The target was an antitoxin Xre/MbcA/ParS-like toxin-binding domain-containing protein from *Luteibacter yeojuensis*.

Target sequence: MDMLAVLDQASRIDPDRGRVYRWYADDPIAGLGDRTAADLVRAGETSRLLALLREIEAAERSARHVRGK

Starting antibody Fv, with VH and VL each numbered sequentially from its first residue: VH: EVQLVESGGGLVQPGGSLRLSCAASGFSFGSRYHHWVRQAPGKGLEWVAGIDTNDGSTYYADSVKGRFTISADTSKNTAYLQMNSLRAEDTAVYYCARVNYLEPGLLQYWGQGTLVTVSS VL: DIQMTQSPSSLSASVGDRVTITCRASQDISNWLAWYQQKPGKAPKLLISWADSLQSGVPSRFSGSGSGTDFTLTISSLQPEDFATYYCQQYYDLPLTFGQGTKVEIK

In silico complex, binder last:
């Protein structure tokens, strides 16, 4: 369930499911010690990861507004 | 090992053009954001341009807008900077920089830079 | 545009000293702040992301703090390899902007 919550939150930033799944498994997250999303979920740090993703989503909404999309 | 390698720098007359390339290798994860950052001799860092490959959006510093064009070829894992109407103040080392997939603007990976000299 | 102002512009210090560099944003940037180290002839290296998150491979003597507009990079015990120029950078909004740099020199 934690994985699904993380994938759902990340999909708000990027709707491409293939990129989101690769990110979950493979991409180091600089703000969380270069660990992957999978590592963070396995370590019981899902709430920290979701908080970061919500901050990124909020910032992308602001950048989209500035750009006038 | 993750590597970014810039190429295409050189000496050019004012008003001339150059095309910089940034070839990436060793990445096991997706890439979305590519940036160019420059540093004039003895000066600080200045962001120049960025591209979001998810939707093709491009962004430019005011100092280069209308003269520089960033692009990317995701199949070659390469970003480009087309520089037209070059001026003396464009003289700098140009770095390509790449961010983690969902952390836009954070410059985790840097190339070693390519020098552009704009002089008569 | 968000201006980033570093202080001091340069400092001299001895090996073993505690060094503090500050960075001020012209508006609230929450914690969207990175610190970079640059040695002559080399590309910048990311040290700290999200104001206080130490990057992999960076020695624990480096730390970051702050939120909003005021940020600090601290080196708890300066080592010979730490003599470099340090930059803060905001990534809250475009254009991405850097502080003017702080050169840390041997005393």
């Amino acid at each position: 369930m934690d994985m699904l919550a993380v994938l759902d939150q990340a999909s708000r930033i990027d709707p491409d499911r293939g990129r989101v799944y690769r990110w979950y498994a493979d991409d180091p997250i600089a703000g969380l010690g270069d660990r992957t999303a999978a590592d963070l979920v396995r370590a019981g740090e899902t709430s920290r990861l979701l908080a970061l993703l919500r901050e990124i989503e909020a910032a992308e909404r602001s950048a989209r507004h500035v750009r006038g999309k | 090992e993750v590597q970014l390698v810039e190429s295409g720098g050189g000496l050019v007359q004012p008003g001339g053009s150059l095309r910089l390339s940034c070839a990436a290798s060793g990445f096991s994860f997706g890439s979305r954001y590519h940036h160019w950052v420059r540093q004039a001799p003895g000066k600080g860092l200045e962001w120049v341009a960025g591209i979001d490959t998810n939707d093709g959006s491009t962004y430019y510093a005011d100092s280069v807008k209308g003269r520089f064009t960033i692009s990317a070829d995701t199949s070659k894992n390469t970003a480009y900077l087309q520089m037209n109407s070059l001026r003396a103040e464009d003289t700098a080392v140009y770095y390509c920089a790449r961010v983690n997939y969902l952390e836009p603007g954070l410059l985790q990976y840097w190339g070693q830079g390519t020098l552009v000299t704009v002089s008569s | 545009d968000i201006q980033m102002t570093q202080s001091p512009s340069s400092l001299s210090a001895s090996v073993g000293d505690r060094v503090t560099i500050t960075c001020r944003a012209s508006q609230d940037i929450s914690n969207w702040l990175a610190w970079y180290q640059q040695k002559p002839g080399k590309a910048p290296k990311l040290l700290i992301s999200w104001a206080d998150s130490l990057q992999s491979g960076v020695p624990s003597r480096f730390s970051g703090s702050g939120s909003g507009t005021d940020f600090t990079l601290t080196i708890s015990s300066l080592q010979p390899e730490d003599f470099a120029t340090y930059y803060c950078q905001q990534y809250y909004d475009l254009p991405l902007t850097f502080g003017q740099g702080t050169k840390v020199e041997i005393k």

Every structure and every binding outcome reported here was computed from modelled complexes; none was measured.

### Design 1: VH Leu102→Phe

The VH Leu102→Phe variant's predicted binding to the target paralleled that of the working design, which at this point was the starting antibody and stayed in place. Residue 102 lies in CDR-H3, where Leu102 packed against target Ile13 and Trp23. Phe102 kept both contacts and extended to Ala10 and Asp14, and VH Tyr101 gained a hydrogen bond from its backbone to Asp27. The larger ring probably covered more of this nonpolar patch, but the added contact brought no clear predicted gain.

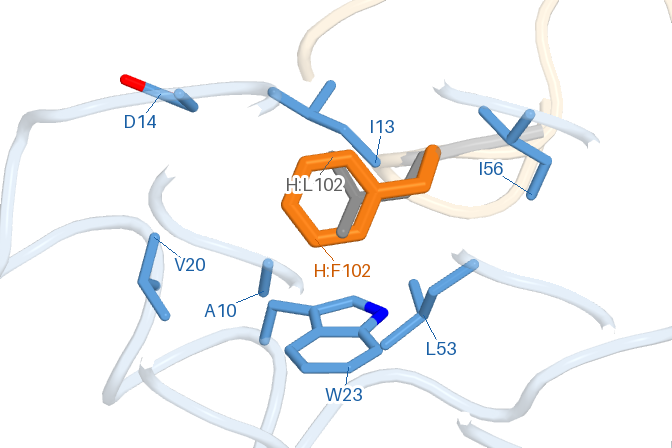
VH Leu102 (gray) and its replacement Phe102 (orange) beside target residues Ala10, Ile13, Asp14 and Trp23 (blue). In every panel, a dashed line is a polar contact in that particular model; the text goes by what most predictions agree on, which may be fewer bonds.

### Design 2: VH Glu103→Met

Predicted binding with VH Glu103→Met in the binder worsened by a large margin, and Glu103 was retained. This CDR-H3 residue packed on target Ile29 and Ala30, and its side chain hydrogen-bonded to the backbone of Ala30 and Gly31. Met103 could not be placed reliably in the model, so its own contacts are unknown. A plausible reason for the drop is that methionine's nonpolar side chain cannot replace those hydrogen bonds.

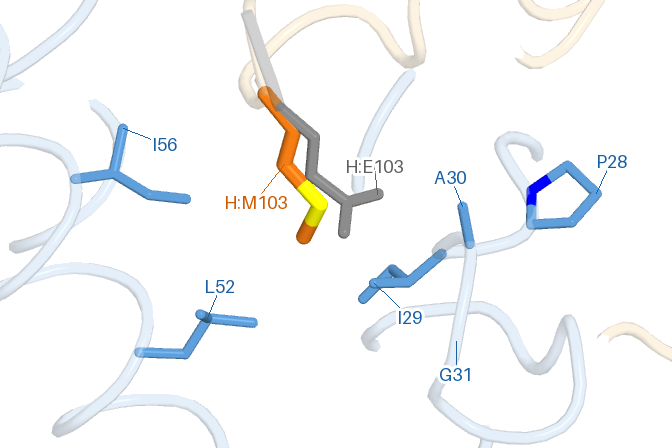
VH Glu103→Met near target residues Ile29, Ala30 and Gly31.

### Design 3: VH Gly30→Tyr

With the working design as the baseline, VH Gly30→Tyr was predicted to raise affinity for the target, and the replacement was carried forward. Gly30, in CDR-H1, had no lasting contact with the target. Tyr30 packed on target Arg19, while VH Tyr101 lost its hydrogen bond to the same arginine. The likely benefit was an aromatic surface laid against a long, positively charged side chain, in a place where glycine had offered no side chain at all.

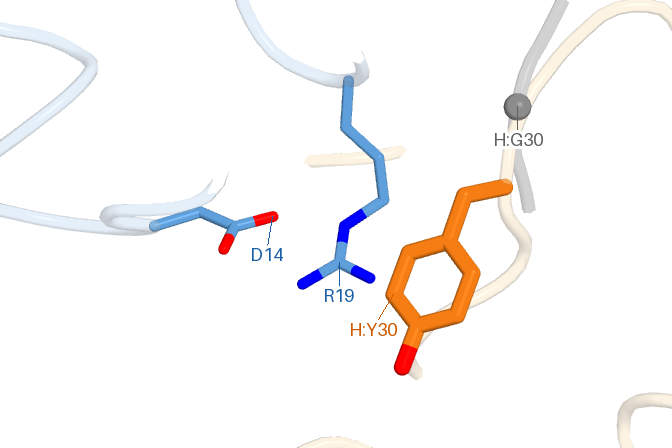
VH Gly30→Tyr near target residues Asp14 and Arg19.

### Design 4: VH Leu102→Phe with VL Tyr92→Arg

The variant combining VH Leu102→Phe and VL Tyr92→Arg underperformed the working design in predicted binding, and neither replacement was kept. In CDR-H3, Phe102 again reached beyond Ile13 and Trp23, this time to Ala10, Asp14 and Leu53. In CDR-L3, Tyr92 had packed on target Arg64, whereas Arg92 found no stable partner. VL Trp32 also lost its hydrogen bond to, and packing on, Glu55. Arginine facing arginine is a poor match in charge, which may have contributed, but the pair was not separated here.

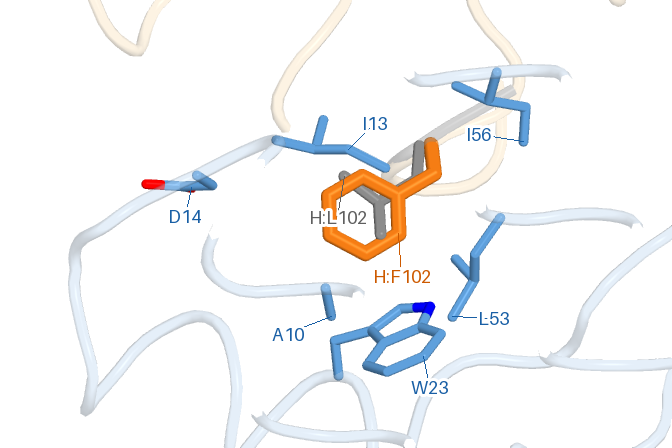
VH Leu102→Phe near target residues Ala10, Ile13, Trp23 and Leu53.

### Design 5: VH Leu102→Phe with VH Pro104→Arg

Predicted binding with VH Leu102→Phe and Pro104→Arg together in the binder improved, and both CDR-H3 replacements entered the working design. Phe102 packed across Ala10, Ile13, Asp14, Trp23, Leu53 and Ile56, against only Ile13 and Trp23 for Leu102. Pro104 had grazed Ile56; Arg104 packed on Glu60 and formed a salt bridge with it, though it also sat near the like-charged Arg67. VH Arg32 and Tyr33 gave up their own polar contacts with Glu60. Opposite charge at Glu60 and a wider nonpolar contact could both have helped, in shares this design cannot settle.

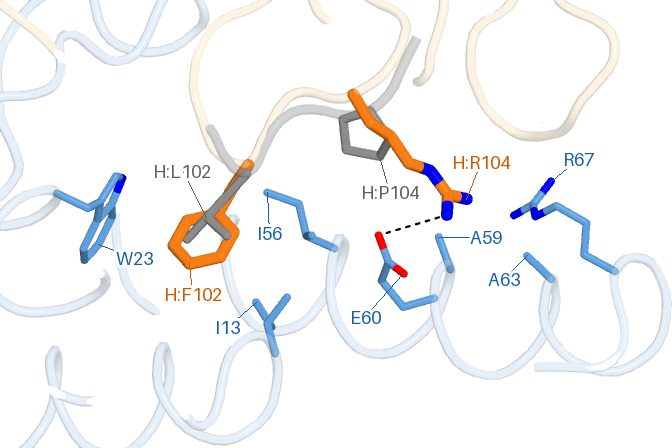
VH Leu102→Phe and Pro104→Arg near target residues Ile13, Trp23, Ile56 and Glu60.

### Design 6: VH Phe102→Leu

With the working design as the baseline, VH Phe102→Leu was predicted to lower affinity for the target, so Phe102 stayed. This replacement restored the original CDR-H3 residue while leaving Arg104 in place. Contact shrank to Ile13 and Trp23, with Ala10, Asp14, Leu53 and Ile56 given up. Small gains elsewhere, including VH Tyr30 on Arg19, did not compensate. The smaller side chain probably left part of the nonpolar patch uncovered, a loss that mattered in this context although the two residues had ranked alike in the starting antibody.

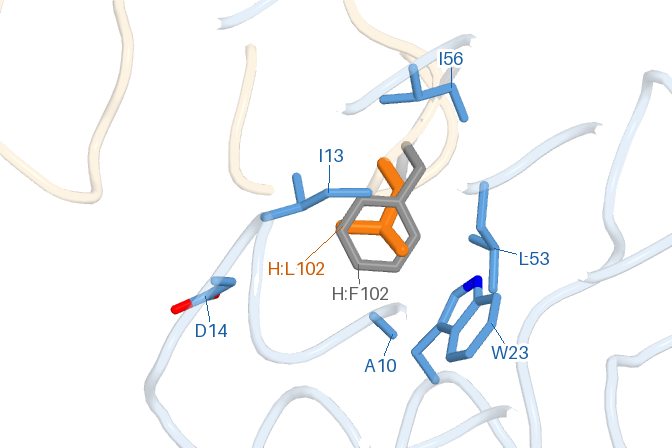
VH Phe102→Leu near target residues Ala10, Ile13, Trp23, Leu53 and Ile56.

### Design 7: VL Trp32→Phe

The VL Trp32→Phe variant's predicted binding to the target outperformed that of the working design, and Phe32 was carried forward. Trp32, in CDR-L1, packed on target Glu55, Ile56 and Ala59 and hydrogen-bonded to Glu55. Phe32 kept the packing on Glu55 and Ala59 but lost the hydrogen bond and the Ile56 contact. VH Arg104 was also no longer close to Arg67. The direct contacts do not explain the gain; they suggest only that a smaller aromatic ring was sufficient here.

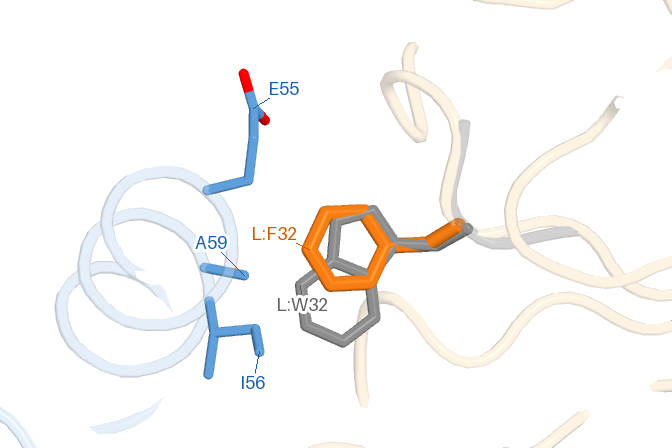
VL Trp32→Phe near target residues Glu55, Ile56 and Ala59.

### Design 8: VH Asn54→Met

Predicted binding with VH Asn54→Met in the binder worsened sharply, and Asn54 was retained. In CDR-H2, Asn54 packed on target Arg19; Met54 shifted to Asp14 instead. The likely problem was polarity, since methionine set a nonpolar side chain against an acidic one in a spot lined by charged residues.

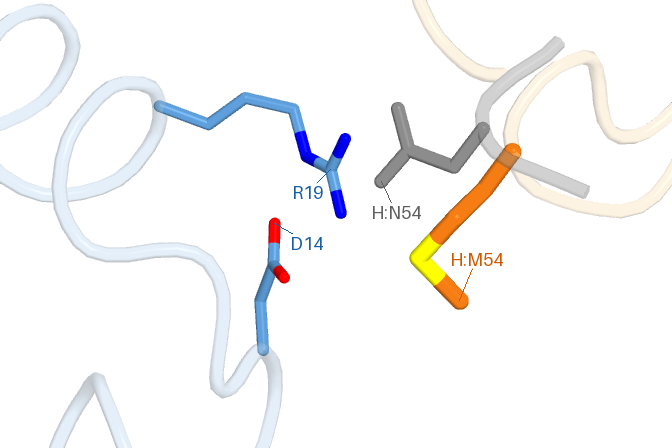
VH Asn54→Met near target residues Asp14 and Arg19.

### Design 9: VH Phe102→Val with VL Asp93→Gln

With the working design as the baseline, VH Phe102→Val combined with VL Asp93→Gln was predicted to lower affinity for the target substantially, and neither was kept. In CDR-H3, Val102 touched only Trp23 and Ile56, losing Ala10, Ile13, Asp14 and Leu53. In CDR-L3, Asp93 had formed a salt bridge with Arg67, while Gln93 packed on Ala63. Lost nonpolar coverage and a lost charge pair are both reasonable explanations, and the design does not separate them.

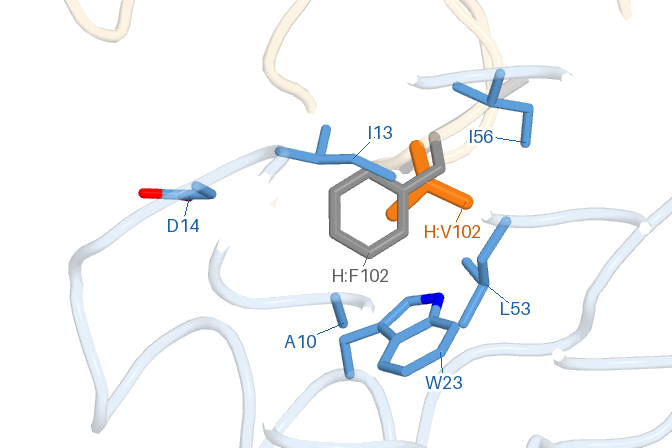
VH Phe102→Val near target residues Ala10, Ile13, Trp23, Leu53 and Ile56.

### Design 10: VH Tyr59→Trp with VL Tyr92→Arg

The variant with VH Tyr59→Trp and VL Tyr92→Arg paralleled the working design in predicted binding, and neither replacement was adopted. Tyr59, in CDR-H2, had no lasting target contact by this stage, and Trp59 merely brushed Arg67. In CDR-L3, both Tyr92 and Arg92 packed on Ala59. The nonpolar part of arginine's long side chain could plausibly stand in for tyrosine against a small alanine.

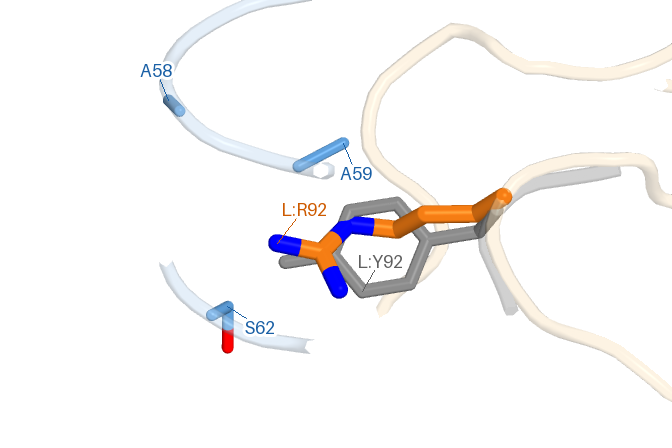
VL Tyr92→Arg near target residues Ala58, Ala59 and Ser62.

### Design 11: VH Phe102→Ile with VH Arg104→His

Predicted binding with VH Phe102→Ile and Arg104→His in the binder worsened greatly, and both CDR-H3 positions stayed as they were. Ile102 held Ile13, Trp23, Leu53 and Ile56 but lost Ala10 and Asp14. Arg104 had by now only light contact with Glu60 and Ala63, whereas His104 packed on Glu60 and hydrogen-bonded to it. That local gain did not rescue the design. The loss of the aromatic ring at 102 may have weighed more, though the pair leaves this open.

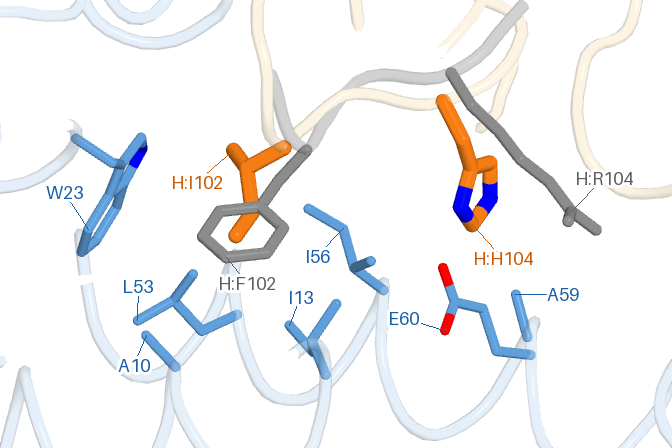
VH Phe102→Ile and Arg104→His near target residues Ala10, Trp23, Leu53 and Glu60.

### Design 12: VH Asn100→Phe and Phe102→Tyr with VL Ser49→Trp

With the working design as the baseline, VH Asn100→Phe, VH Phe102→Tyr and VL Ser49→Trp together were predicted to lower affinity for the target by a wide margin, and none was kept. Asn100, in CDR-H3, had packed on Pro28 and hydrogen-bonded to its backbone; Phe102 covered the nonpolar patch; framework residue Ser49 lightly touched Ala30 and Gly31. None of the three new side chains could be positioned with confidence. Their added bulk may have been hard to accommodate, but the model cannot show which one was at fault.

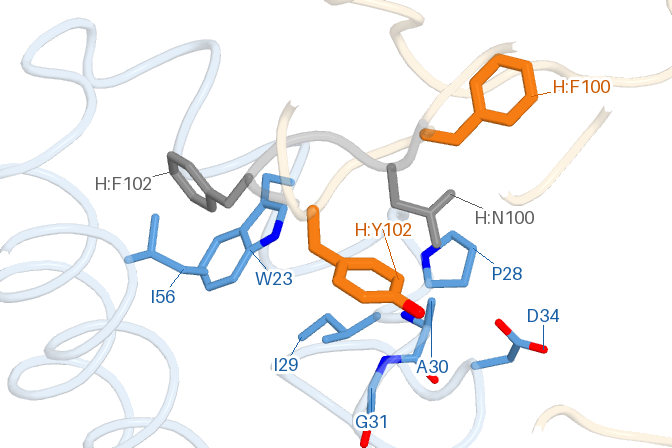
VH Asn100→Phe and Phe102→Tyr, laid onto the earlier design's pose, near target residues Trp23, Pro28 and Ala30.

### Design 13: VH Asn100→Thr and Gln108→Ala with VL Tyr92→Arg

The variant carrying VH Asn100→Thr, VH Gln108→Ala and VL Tyr92→Arg outperformed the working design in predicted binding, and all three were carried forward. In CDR-H3, Thr100 still packed on Pro28 but lost the hydrogen bond to its backbone, and Ala108 gave up Gln108's hydrogen bond to Asp34 and most of its contact with Ala30. In CDR-L3, Arg92 packed on Ala59 as Tyr92 had. VL Gln55 gained a hydrogen bond to the backbone of Ala30. With more direct contacts lost than gained, the interface does not explain the improvement, and no single replacement can be credited.

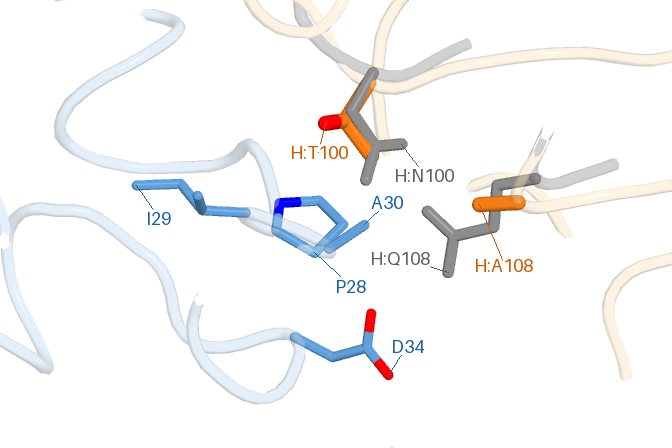
VH Asn100→Thr and Gln108→Ala near target residues Pro28, Ala30 and Asp34.

### Design 14: VH Phe29→His with VH Asn54→Arg

Predicted binding with VH Phe29→His and Asn54→Arg in the binder worsened markedly, and both were dropped. In CDR-H1, Phe29 packed on Asp27 and Pro28, which His29 hardly reached. In CDR-H2, Arg54 exchanged Asn54's packing on Arg19 for a salt bridge with Glu60 and a hydrogen bond to the backbone of Ile13, but it also lay near Arg64. That like-charge proximity may have offset the new polar contacts; the effect of His29 was not isolated.

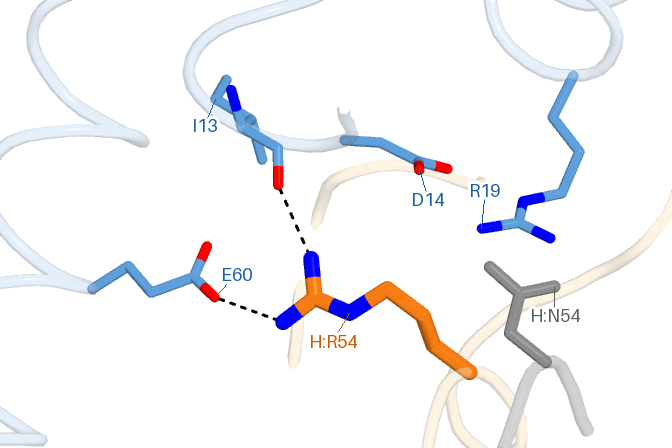
VH Asn54→Arg near target residues Ile13, Arg19 and Glu60.

### Design 15: VL Asn31→Tyr

With the working design as the baseline, VL Asn31→Tyr was predicted to lower affinity for the target heavily, and Asn31 was retained. This CDR-L1 residue made only slight contact with Glu55, and Tyr31 made none that lasted. Changes appeared around it: VL Trp50 moved from Gly31 to Glu55, VH Thr100 from Pro28 to Ala30, and VH Glu103 lost Ile29. The larger side chain may have disturbed its surroundings, although the contacts alone do not establish this.

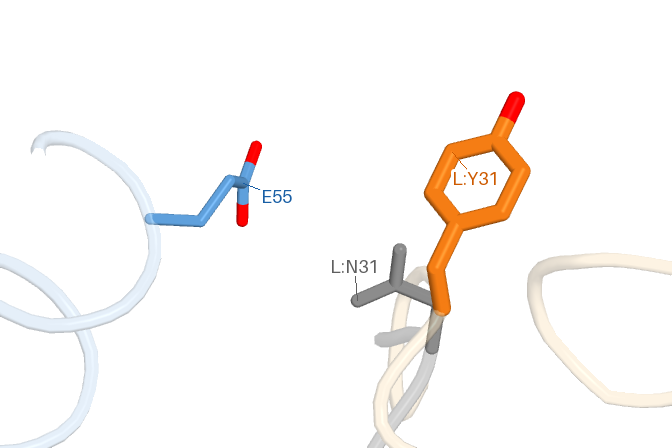
VL Asn31→Tyr near target residue Glu55.

### Design 16: VH Glu103→His with VL Phe32→Trp

The variant with VH Glu103→His and VL Phe32→Trp fell far below the working design in predicted binding, and neither was kept. In CDR-H3, His103 only skimmed Ile29, Ala30 and Ile56, without Glu103's hydrogen bonds to the backbone of Ala30 and Gly31. In CDR-L1, Trp32 packed on the same residues as Phe32: Glu55, Ile56 and Ala59. Losing the hydrogen bonds at 103 is the likelier cause, but the pair was not tested apart.

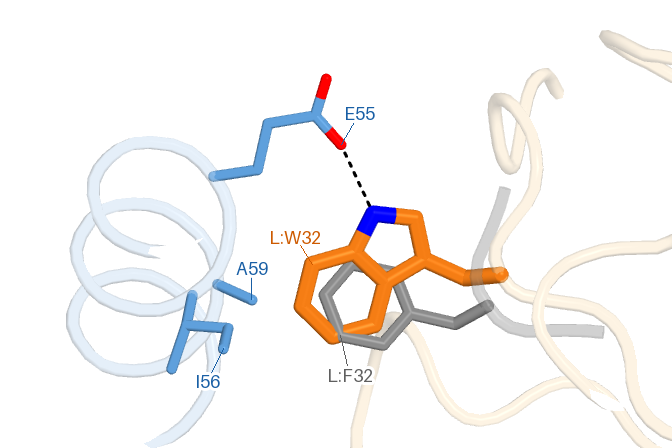
VL Phe32→Trp near target residues Glu55, Ile56 and Ala59.

### Design 17: VH Phe102→Leu with VH Glu103→Ser

Predicted binding with VH Phe102→Leu and Glu103→Ser in the binder worsened severely, and both original CDR-H3 residues stayed. Leu102 kept Ile13 and Trp23 but lost Ala10, Asp14 and Leu53. Ser103 held no stable contact, so Glu103's packing and hydrogen bonds disappeared. VH Arg32 gained a salt bridge with Glu60, which did not compensate. Both new side chains are smaller, and probably left contacts unfilled.

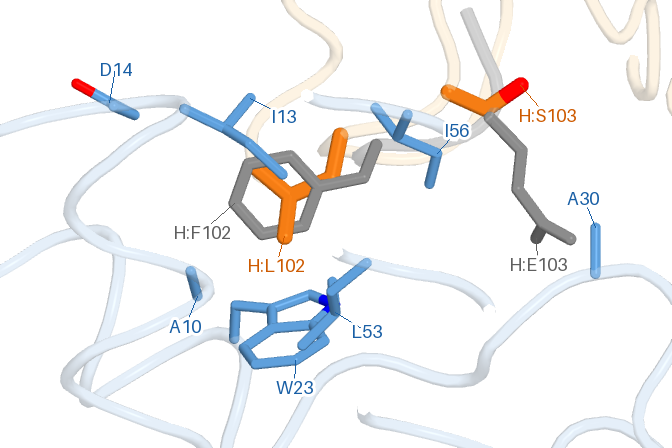
VH Phe102→Leu and Glu103→Ser near target residues Ala10, Trp23, Ala30 and Leu53.

### Final design

The best design was the one reached with Thr100, Ala108 and VL Arg92. It also carried VH Tyr30, Phe102 and Arg104 and VL Phe32, and its predicted binding was far better than that of the starting antibody.

Final VH and VL: VH: EVQLVESGGGLVQPGGSLRLSCAASGFSFYSRYHHWVRQAPGKGLEWVAGIDTNDGSTYYADSVKGRFTISADTSKNTAYLQMNSLRAEDTAVYYCARVTYFERGLLAYWGQGTLVTVSS VL: DIQMTQSPSSLSASVGDRVTITCRASQDISNFLAWYQQKPGKAPKLLISWADSLQSGVPSRFSGSGSGTDFTLTISSLQPEDFATYYCQQYRDLPLTFGQGTKVEIK

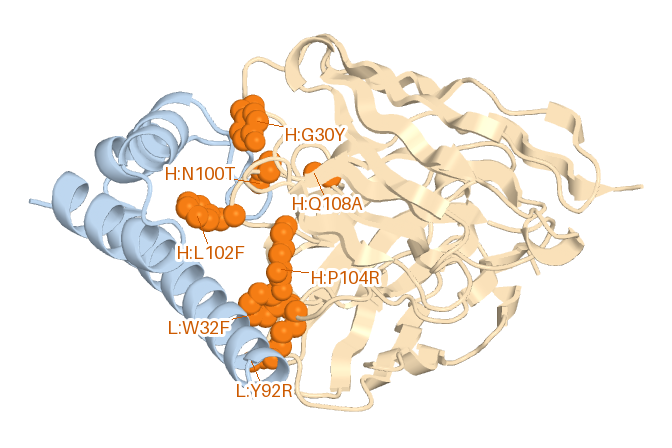
The whole final complex, with the target in pale blue, the binder in pale orange and the side chains that differ from the start as orange spheres.

### What this target wants from a binder

The predictions favor a CDR-H3 that pairs a large nonpolar side chain with an acidic one. At VH 102, Phe spans the patch around target Ala10, Ile13, Trp23 and Leu53. Leu matched it in the starting antibody but fell behind later, and Val, Ile and Tyr appeared only in combinations that fared far worse. At VH 103, Glu is the safest choice, reaching the backbone of Ala30 and Gly31; Met alone was heavily penalized, and His and Ser failed alongside other replacements.

Around target Arg19, an aromatic residue at VH 30 and a small polar one at VH 54 are favored. Met at 54 was clearly poor, and Arg there failed in a pair. On the VL side, Phe at 32 suits the surface formed by Glu55 and Ala59, and Asn31 is best left alone.

Other preferences are less certain. Arg104, Thr100, Ala108 and VL Arg92 all arrived in successful combinations, so their separate contributions remain unknown. The main things to avoid are trading Glu103's hydrogen bonds for nonpolar contact, shrinking the side chain at 102, and adding bulk at VL 31.